# Tuning a minibinder against an alginate export domain-containing protein

The starting design is a 63-residue minibinder with two strands and two helices. Each strand pairs with a strand at one end of the target's sequence, while the helices lay their side chains across the target's sheet. The target is an alginate export domain-containing protein from Gammaproteobacteria, or possibly one domain of it.

Target sequence: MSAYGFINTALQAGFIFTHFENRHEIDIDLLYQPGQNNRPDSGRYDLSWQYRLLPDQRPDWGIVAETFAVMEFNGRWQQGKTVTQQITVGLQWIHPKLVIEGGIVQDINRNHDWSYLLSTRFHF

Starting binder: VEVIPYAEVVSEEELEEEEELEEEGAYAYVSRMRRWLIKQEAAAARGGPPLPKYLNFYLLIKV

Structure prediction before any mutation:
């Protein structure tokens, strides 16, 4: 590996803080990406709240799908640009093999646009 | 409160993919995928199960 092998890459560093209490999960993710190769310094901040709707009681054993309500605040800043922020409200259905999520996304500090987001992740 | 520090070297291609998703308004998707991956890698480092193979898909519809 040459001394210049990192020219086309960036470093991202940060912290995730997680708190669980009863049906609640709160996550905060703070990320910093220092500027390299004429790219400005940038960062992200994400706040997520998840509330377990189902099941009412988690079983002691077995595989159980869980349903959560989700609210997220997502932001990005870059040096020399206006901070962008979005809020997402939606639902998650989580099974050990399959995650399905859906929600409504709104930009809150720029155009006030709305979007629908649907996503899935399959585990093998 | 649990705290997971992280540091990653990310390729230009990965950065461009994330930026494209964010420009479309999929910040929550990017945030959720990153958080899941970071937590899985941290668990694996502490002797938990390795990161599973996965496939993902998203759809964003502007109103």
């Amino acid at each position: 590996m040459s001394a210049y092998g990192f020219i086309n890459t960036a470093l991202q560093a940060g912290f995730i803080f997680t708190h669980f209490e009863n049906r609640h999960e709160i996550d905060i993710d703070l990320l910093y990406q220092p500027g390299q190769n004429n790219r400005p310094d940038s960062g992200r901040y994400d706040l997520s709240w998840q509330y377990r709707l189902l099941p009412d009681q988690r079983p002691d054993w077995g595989i159980v799908a869980e349903t959560f309500a989700v609210m997220e605040f997502n932001g990005r800043w870059q040096q020399g640009k206006t901070v962008t922020q979005q809020i997402t409200v939606g639902l998650q259905w989580i099974h050990p093999k399959l995650v399905i999520e859906g929600g409504i996304v709104q930009d809150i500090n720029r155009n006030h646009d709305w979007s629908y987001l649907l996503s899935t992740r399959f585990h093998f | 409160v649990e705290v997971i520090p992280y540091a990653e070297v990310v390729s230009e291609e990965e950065l461009e993919e994330e930026e494209e998703l964010e420009e479309e308004g999929a910040y929550a998707y990017v945030s959720r995928m990153r958080r899941w991956l970071i937590k899985q890698e941290a668990a694996a480092a502490r002797g938990g199960p390795p990161l599973p193979k996965y496939l993902n898909f998203y759809l964003l519809i502007k109103v």

All structures here are computed, and all outcomes are predictions from those modelled interfaces rather than measurements. Every edit is made in the binder, and each variant is compared with the parent sequence, meaning the best design so far.

## 1. Glu8Asp/Ser31Thr

How does Glu8Asp/Ser31Thr change binding to the target? It leaves predicted binding about as it is. In the binder's first strand, Asp8 keeps the backbone hydrogen bond that glutamate makes with target Gln12. In the second helix, Thr31 rests against target Asp46, as serine does. Both edits preserve the chemistry and the contact, and neither is kept.

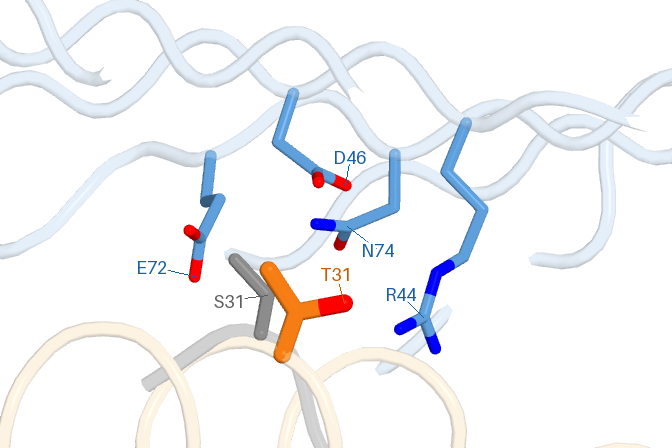
Ser31Thr near target Arg44, Asp46, Glu72 and Asn74, with the old side chain in gray, the new one in orange and target residues in blue. In every panel, a dashed line is a polar contact in that particular model; some don't hold up in repeat predictions, and the text doesn't count them.

## 2. Met33Asn

Is Met33Asn likely to strengthen binding? No, the predicted effect is neutral. Met33, in the second helix, lies against target Arg121, which the shorter, polar asparagine only grazes. That packing seems to contribute little, and the parent sequence stands.

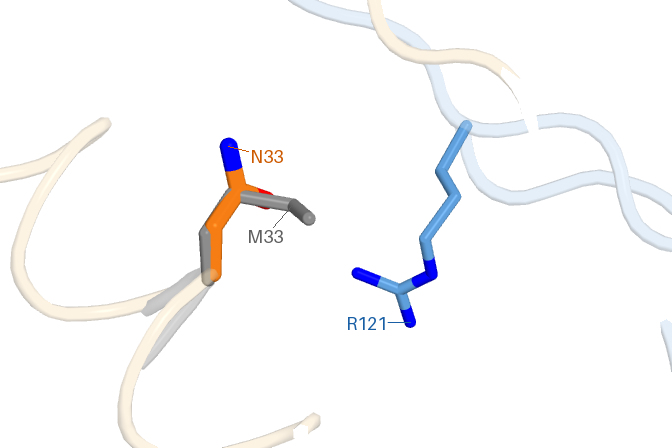
Met33Asn beside target Arg121.

## 3. Tyr29His/Asn56Ser

Is there any binding penalty from Tyr29His/Asn56Ser? None; the model predicts a gain. In the second helix, Tyr29 packs against target Leu117 and Ser119, whereas histidine hydrogen-bonds to Ser119. In the second strand, Ser56 touches target Arg121 just as asparagine does. Nearby, binder Arg32 gains hydrogen bonds to target Ser48 and Gln50.

A small polar ring may suit the serine hydroxyl, but the paired edits cannot be credited separately. Both enter the parent sequence.

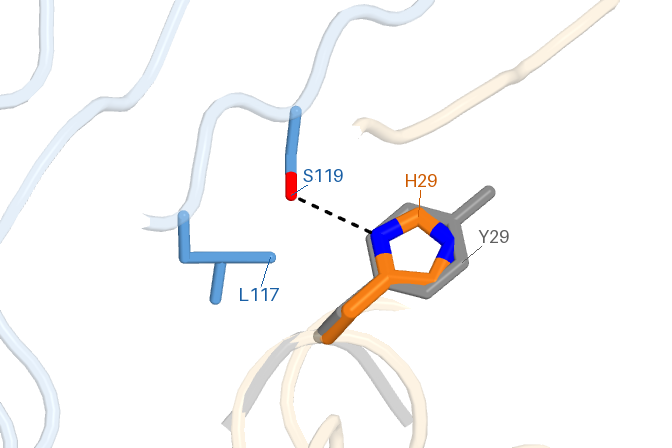
Tyr29His with target Leu117 and Ser119.

## 4. Ala28Val

After Ala28Val, does binding to the target go down? No, it is predicted to stay level. Ala28, in the second helix, sits at the fringe of target Glu72, Asn74, Thr88 and Leu117. The larger valine packs against Glu72, but binder His29 loses its hydrogen bond to target Ser119. These changes may offset each other, and alanine stays.

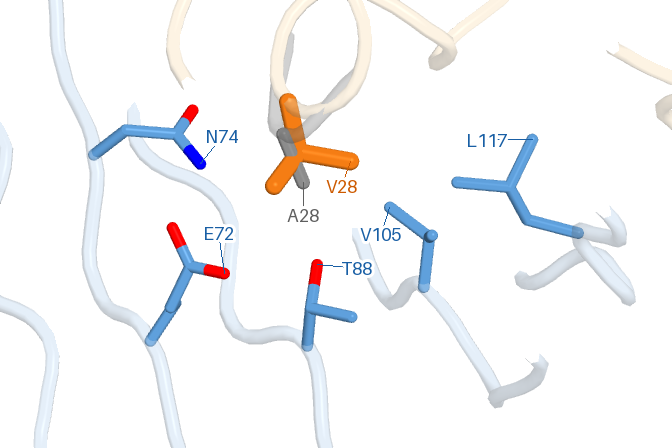
Ala28Val among target Glu72, Asn74, Thr88, Val105 and Leu117.

## 5. Val1Met/Ser31Trp

Would Val1Met/Ser31Trp compromise the binder's hold on the target? Yes, the modelled hold weakens. At the binder's N terminus, methionine gives up valine's packing against target His19. Trp31 trades serine's hydrogen bond to target Asp46 for packing against target Asp29, Leu31, Arg44 and Asp46.

A bulky ring may be poorly suited to this largely charged patch, though either edit could be responsible. Both are dropped.

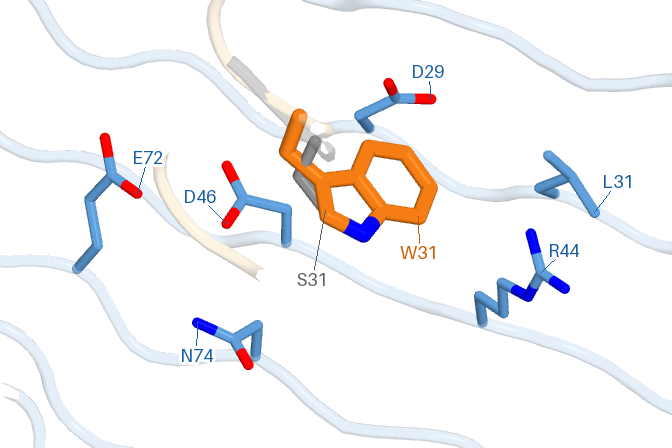
Ser31Trp among target Asp29, Leu31, Arg44, Asp46, Glu72 and Asn74.

## 6. Met33His

What does Met33His do to binding? It makes no real predicted difference. Like asparagine earlier, histidine loses most of methionine's contact with target Arg121. With both replacements tolerated, this helix position appears to carry little of the interface. Methionine remains.

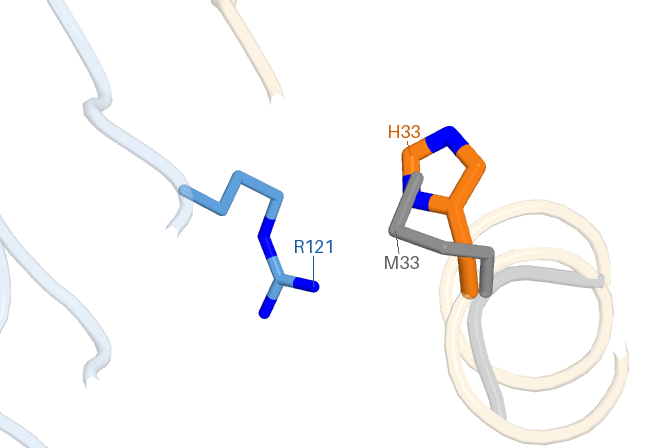
Met33His beside target Arg121.

## 7. Glu8Arg

Is Glu8Arg likely to strengthen binding? Yes, the predictions say so. Arginine keeps the first strand's backbone pairing with target Gln12 and adds a further hydrogen bond to it. Elsewhere, binder Glu22 and Glu23 gain backbone hydrogen bonds with target Arg110, while binder Arg32 loses its bonds to target Ser48 and Gln50.

A long hydrogen-bond donor plausibly engages the glutamine better than glutamate or aspartate can. Arg8 joins the parent sequence.

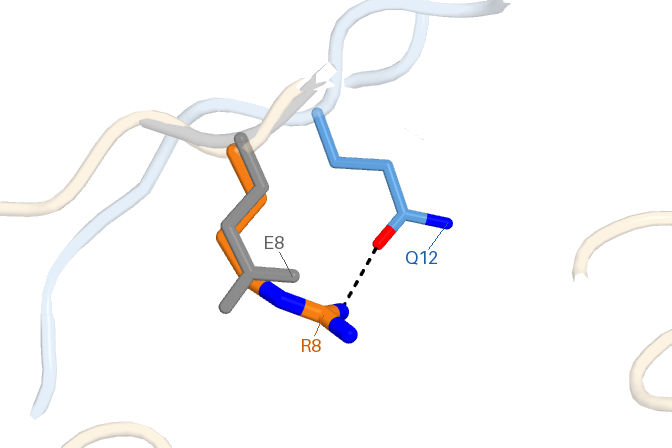
Glu8Arg with target Gln12.

## 8. Pro5Ile/Lys62Ala

Does Pro5Ile/Lys62Ala carry a binding penalty? Yes, a penalty is predicted. Pro5, in the first strand, packs against target Phe15, but isoleucine only brushes it. In the second strand, both lysine and alanine at position 62 make marginal contact with target Trp114 and Ser115.

Proline rings often stack well on aromatic rings, so the lost packing is a plausible cause, although it is not tested alone. Neither edit is kept.

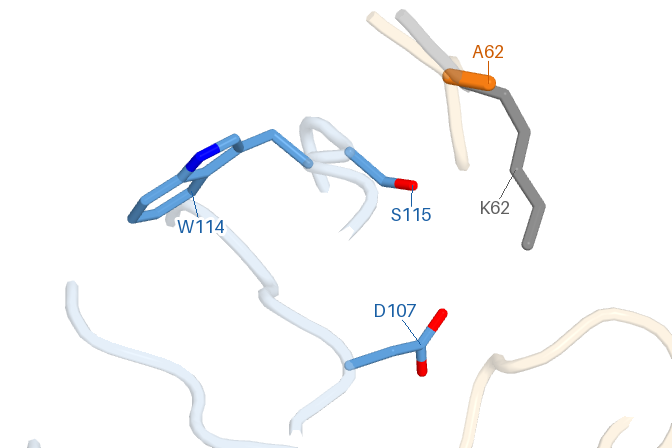
Lys62Ala near target Asp107, Trp114 and Ser115.

## 9. Leu59Met

With Leu59Met, does binding fall? No, computed binding holds steady. This second-strand position meets target Leu118 through a backbone hydrogen bond, which methionine preserves. Exchanging one hydrophobic side chain for another seems to matter little here, so leucine stays.

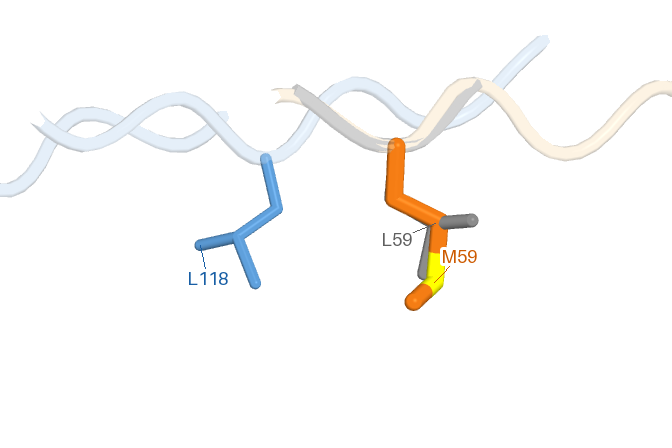
Leu59Met with target Leu118.

## 10. Val9Ile/Ile38Arg

Would Val9Ile/Ile38Arg loosen the binder's grip? Yes, a looser grip is expected. Ile9, in the first strand, touches target Thr9 as valine does. Arg38, in the second helix, still packs against target Ile16, but brings a charge to a hydrophobic contact. The backbone hydrogen bonds from binder Glu22 and Glu23 to target Arg110 also disappear.

The new charge may be unfavorable, though the contacts do not single out either edit. The parent sequence is unchanged.

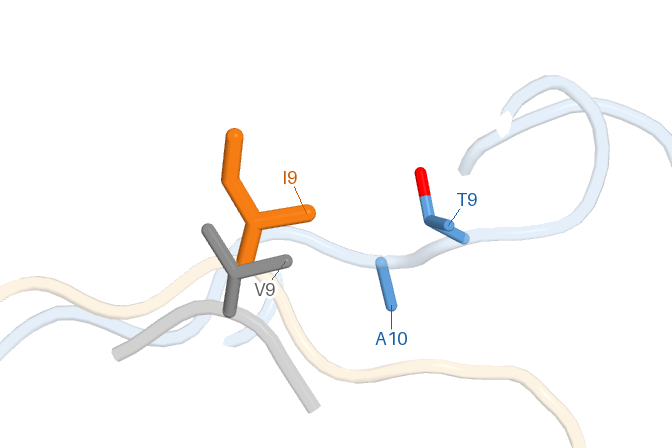
Val9Ile near target Thr9 and Ala10.

## 11. Tyr6Phe

How does Tyr6Phe affect binding? It boosts predicted binding. Phenylalanine keeps the first strand's backbone bond to target Gly14 and still covers target Ala13, Gly14, Phe15, Ile16 and Leu31. Removing the hydroxyl ends the contact with target Asp29, including a hydrogen bond.

Glycine has no side chain and leaves room for a ring on the sheet. This mostly nonpolar patch seems to prefer that ring without a polar tip. Phe6 is carried forward.

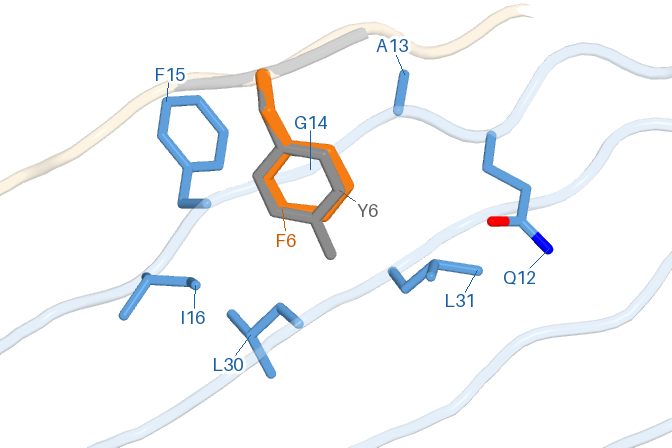
Tyr6Phe with target Gln12, Ala13, Gly14, Phe15, Ile16, Leu30 and Leu31.

## 12. Arg34Gln

Is Arg34Gln likely to strengthen binding? No, it is predicted to weaken it. Arg34, in the second helix, packs against target Leu31 and forms a salt bridge with target Asp46. Glutamine, shorter and neutral, scarcely reaches the target.

Arginine does sit close to the like charges of target Arg44 and Arg76, but its favorable contacts apparently outweigh that repulsion. It is retained.

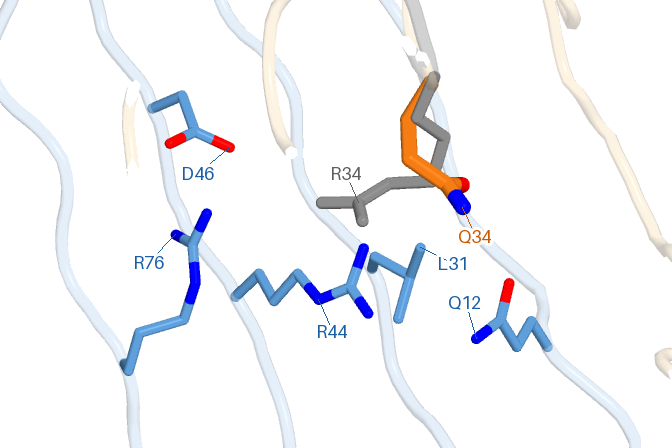
Arg34Gln among target Gln12, Leu31, Arg44, Asp46 and Arg76.

## 13. Arg35Val

Is there a binding cost to Arg35Val? Yes, the model predicts one. From the second helix, Arg35 packs against target Ile16, Asp27 and Asp29 and forms salt bridges with target Asp29 and Glu72. Valine keeps some packing but cannot pair with these acids, which probably explains the loss. Arginine stays.

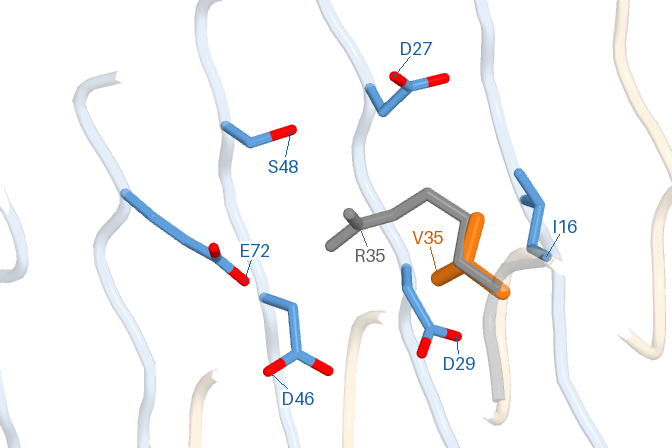
Arg35Val among target Ile16, Asp27, Asp29, Asp46, Ser48 and Glu72.

## 14. Tyr27Gln

After Tyr27Gln, does binding go down? No, it is expected to stay about level. In the second helix, glutamine preserves tyrosine's packing against target Asn74 and Gln86 and its hydrogen bond to target Thr84. It loses contact with target Arg76, which gains a salt bridge to binder Glu23. This polar patch seems not to require a ring, but with no gain, tyrosine remains.

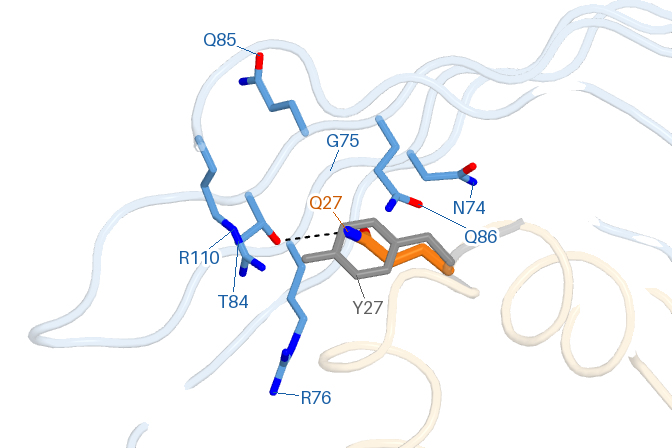
Tyr27Gln near target Asn74, Arg76, Thr84, Gln86 and Arg110.

## 15. Arg35Lys

Would Arg35Lys compromise the hold on the target? Yes, the predicted hold is weaker. Lysine forms salt bridges with target Asp27 and Asp46 and a hydrogen bond to target Ser48, but gives up arginine's bridges to target Asp29 and Glu72.

Valine loses those same bridges, so positive charge alone appears insufficient. Arginine's longer reach and broad guanidinium group may be what links these acids, and it stays.

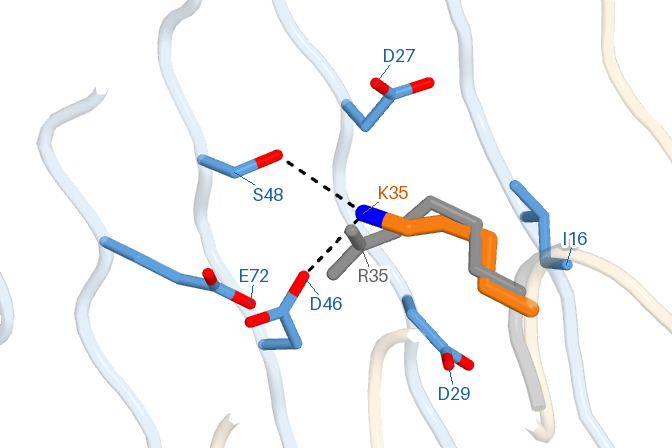
Arg35Lys among target Ile16, Asp27, Asp29, Asp46, Ser48 and Glu72.

## 16. His29Glu/Arg34Pro

How does His29Glu/Arg34Pro change binding? It sharply erodes predicted binding. Glu29 keeps the hydrogen bond to target Ser119 but loses histidine's packing against target Leu117. Pro34 makes no lasting target contact, forfeiting the packing against Leu31 and the salt bridge to Asp46.

Proline also lacks the backbone NH that a helix needs, so it may distort the second helix. Arg34Gln already suggests that this arginine matters, but the larger drop cannot be assigned to one edit. Both are discarded.

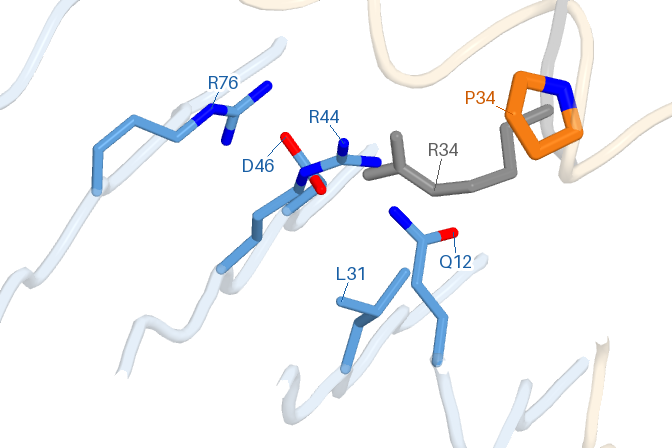
Arg34Pro near target Gln12, Leu31, Arg44, Asp46 and Arg76.

## 17. Ser11Pro/Pro49Arg

Is Ser11Pro/Pro49Arg likely to improve binding? No, modelled binding weakens. Position 11, at the end of the first strand, only skims target Asn8 and Thr9 with either side chain. Position 49, in a loop, has no consistent target contact before or after.

Direct contacts do not explain the result, though adding one proline and removing another could alter the binder's backbone preferences. Neither edit is kept.

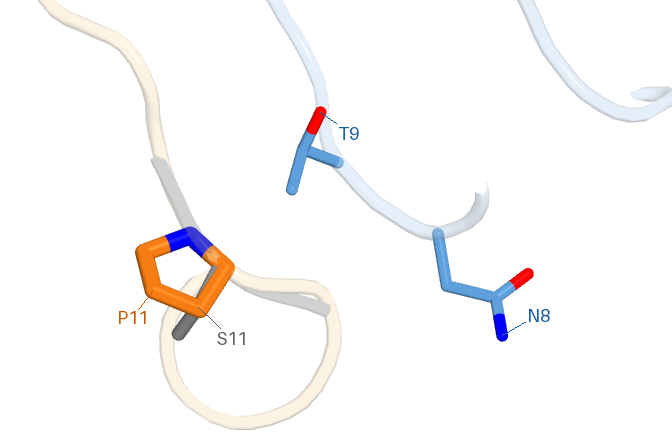
Ser11Pro near target Asn8 and Thr9.

## 18. Phe6Met

Any binding penalty from Phe6Met? Yes, a large one is predicted. Methionine keeps the backbone bond to target Gly14 and still touches target Gly14, Phe15, Ile16 and Leu31, but loses the packing against target Ala13.

That small change in contacts hardly accounts for so large a drop. Since both tyrosine and phenylalanine appear to suit the site better, a flat, rigid ring probably fills it in a way a flexible chain cannot. Phe6 stays.

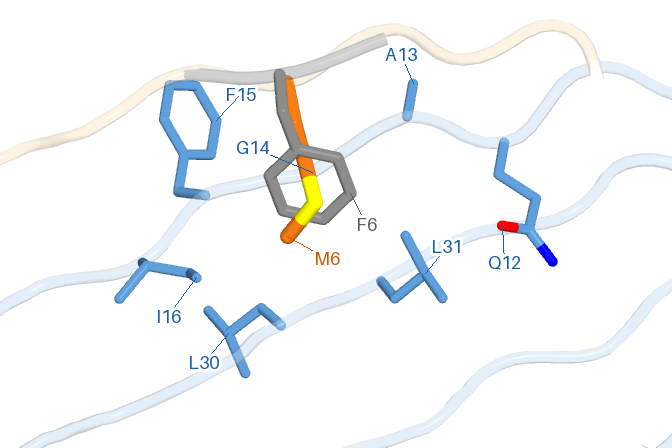
Phe6Met with target Gln12, Ala13, Gly14, Phe15, Ile16, Leu30 and Leu31.

## 19. Val63Gln

With Val63Gln, does binding drop? No, it stays level in the prediction. At the binder's C terminus, glutamine keeps valine's backbone hydrogen bond to target Trp114 and its packing against target Trp114 and Tyr116. This end position seems to accept either side chain, and the parent sequence stands.

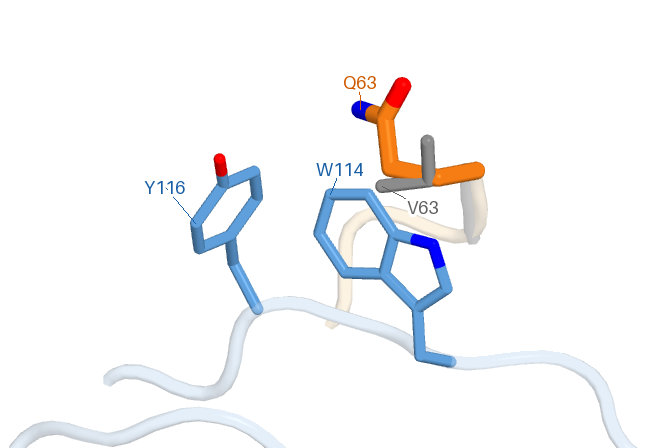
Val63Gln with target Trp114 and Tyr116.

## The resulting design

The best design overall carries Tyr6Phe/Glu8Arg/Tyr29His/Asn56Ser. Its predicted binding is far better than that of the starting design, and its interface is modelled with confidence, although real binding remains untested.

Final binder: VEVIPFARVVSEEELEEEEELEEEGAYAHVSRMRRWLIKQEAAAARGGPPLPKYLSFYLLIKV

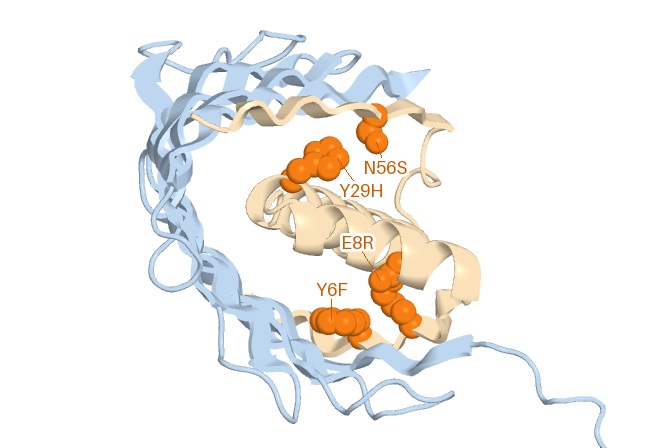
The whole final complex, with the target in pale blue, the binder in pale orange and the side chains that differ from the start as orange spheres.

## What this target wants from a binder

The predictions favor a binder that pairs backbone to backbone with both target segments, Asn8 to Thr18 and Trp114 to Phe124. On the binder's first strand, they favor an aromatic ring at position 6, preferably phenylalanine, over target Gly14. At position 8 they favor arginine, which hydrogen-bonds to target Gln12.

On the second helix, they favor arginine at position 34 for target Asp46, and at position 35 for target Asp29 and Glu72. Binder Arg32 and Lys39 also pair with target acids, but are not varied. His29, facing target Leu117 and Ser119, is favored together with binder Ser56. Binder positions 27, 28, 33, 59 and 63 tolerate the replacements tried, without predicted gain.

The predictions argue against replacing the ring at position 6 with methionine, or shortening the arginines at 34 and 35, even to lysine at 35. On the weaker evidence of paired edits, they also discourage a bulky ring at 31, a charge at 38, new prolines at 11 or 34, and the removal of binder Pro5.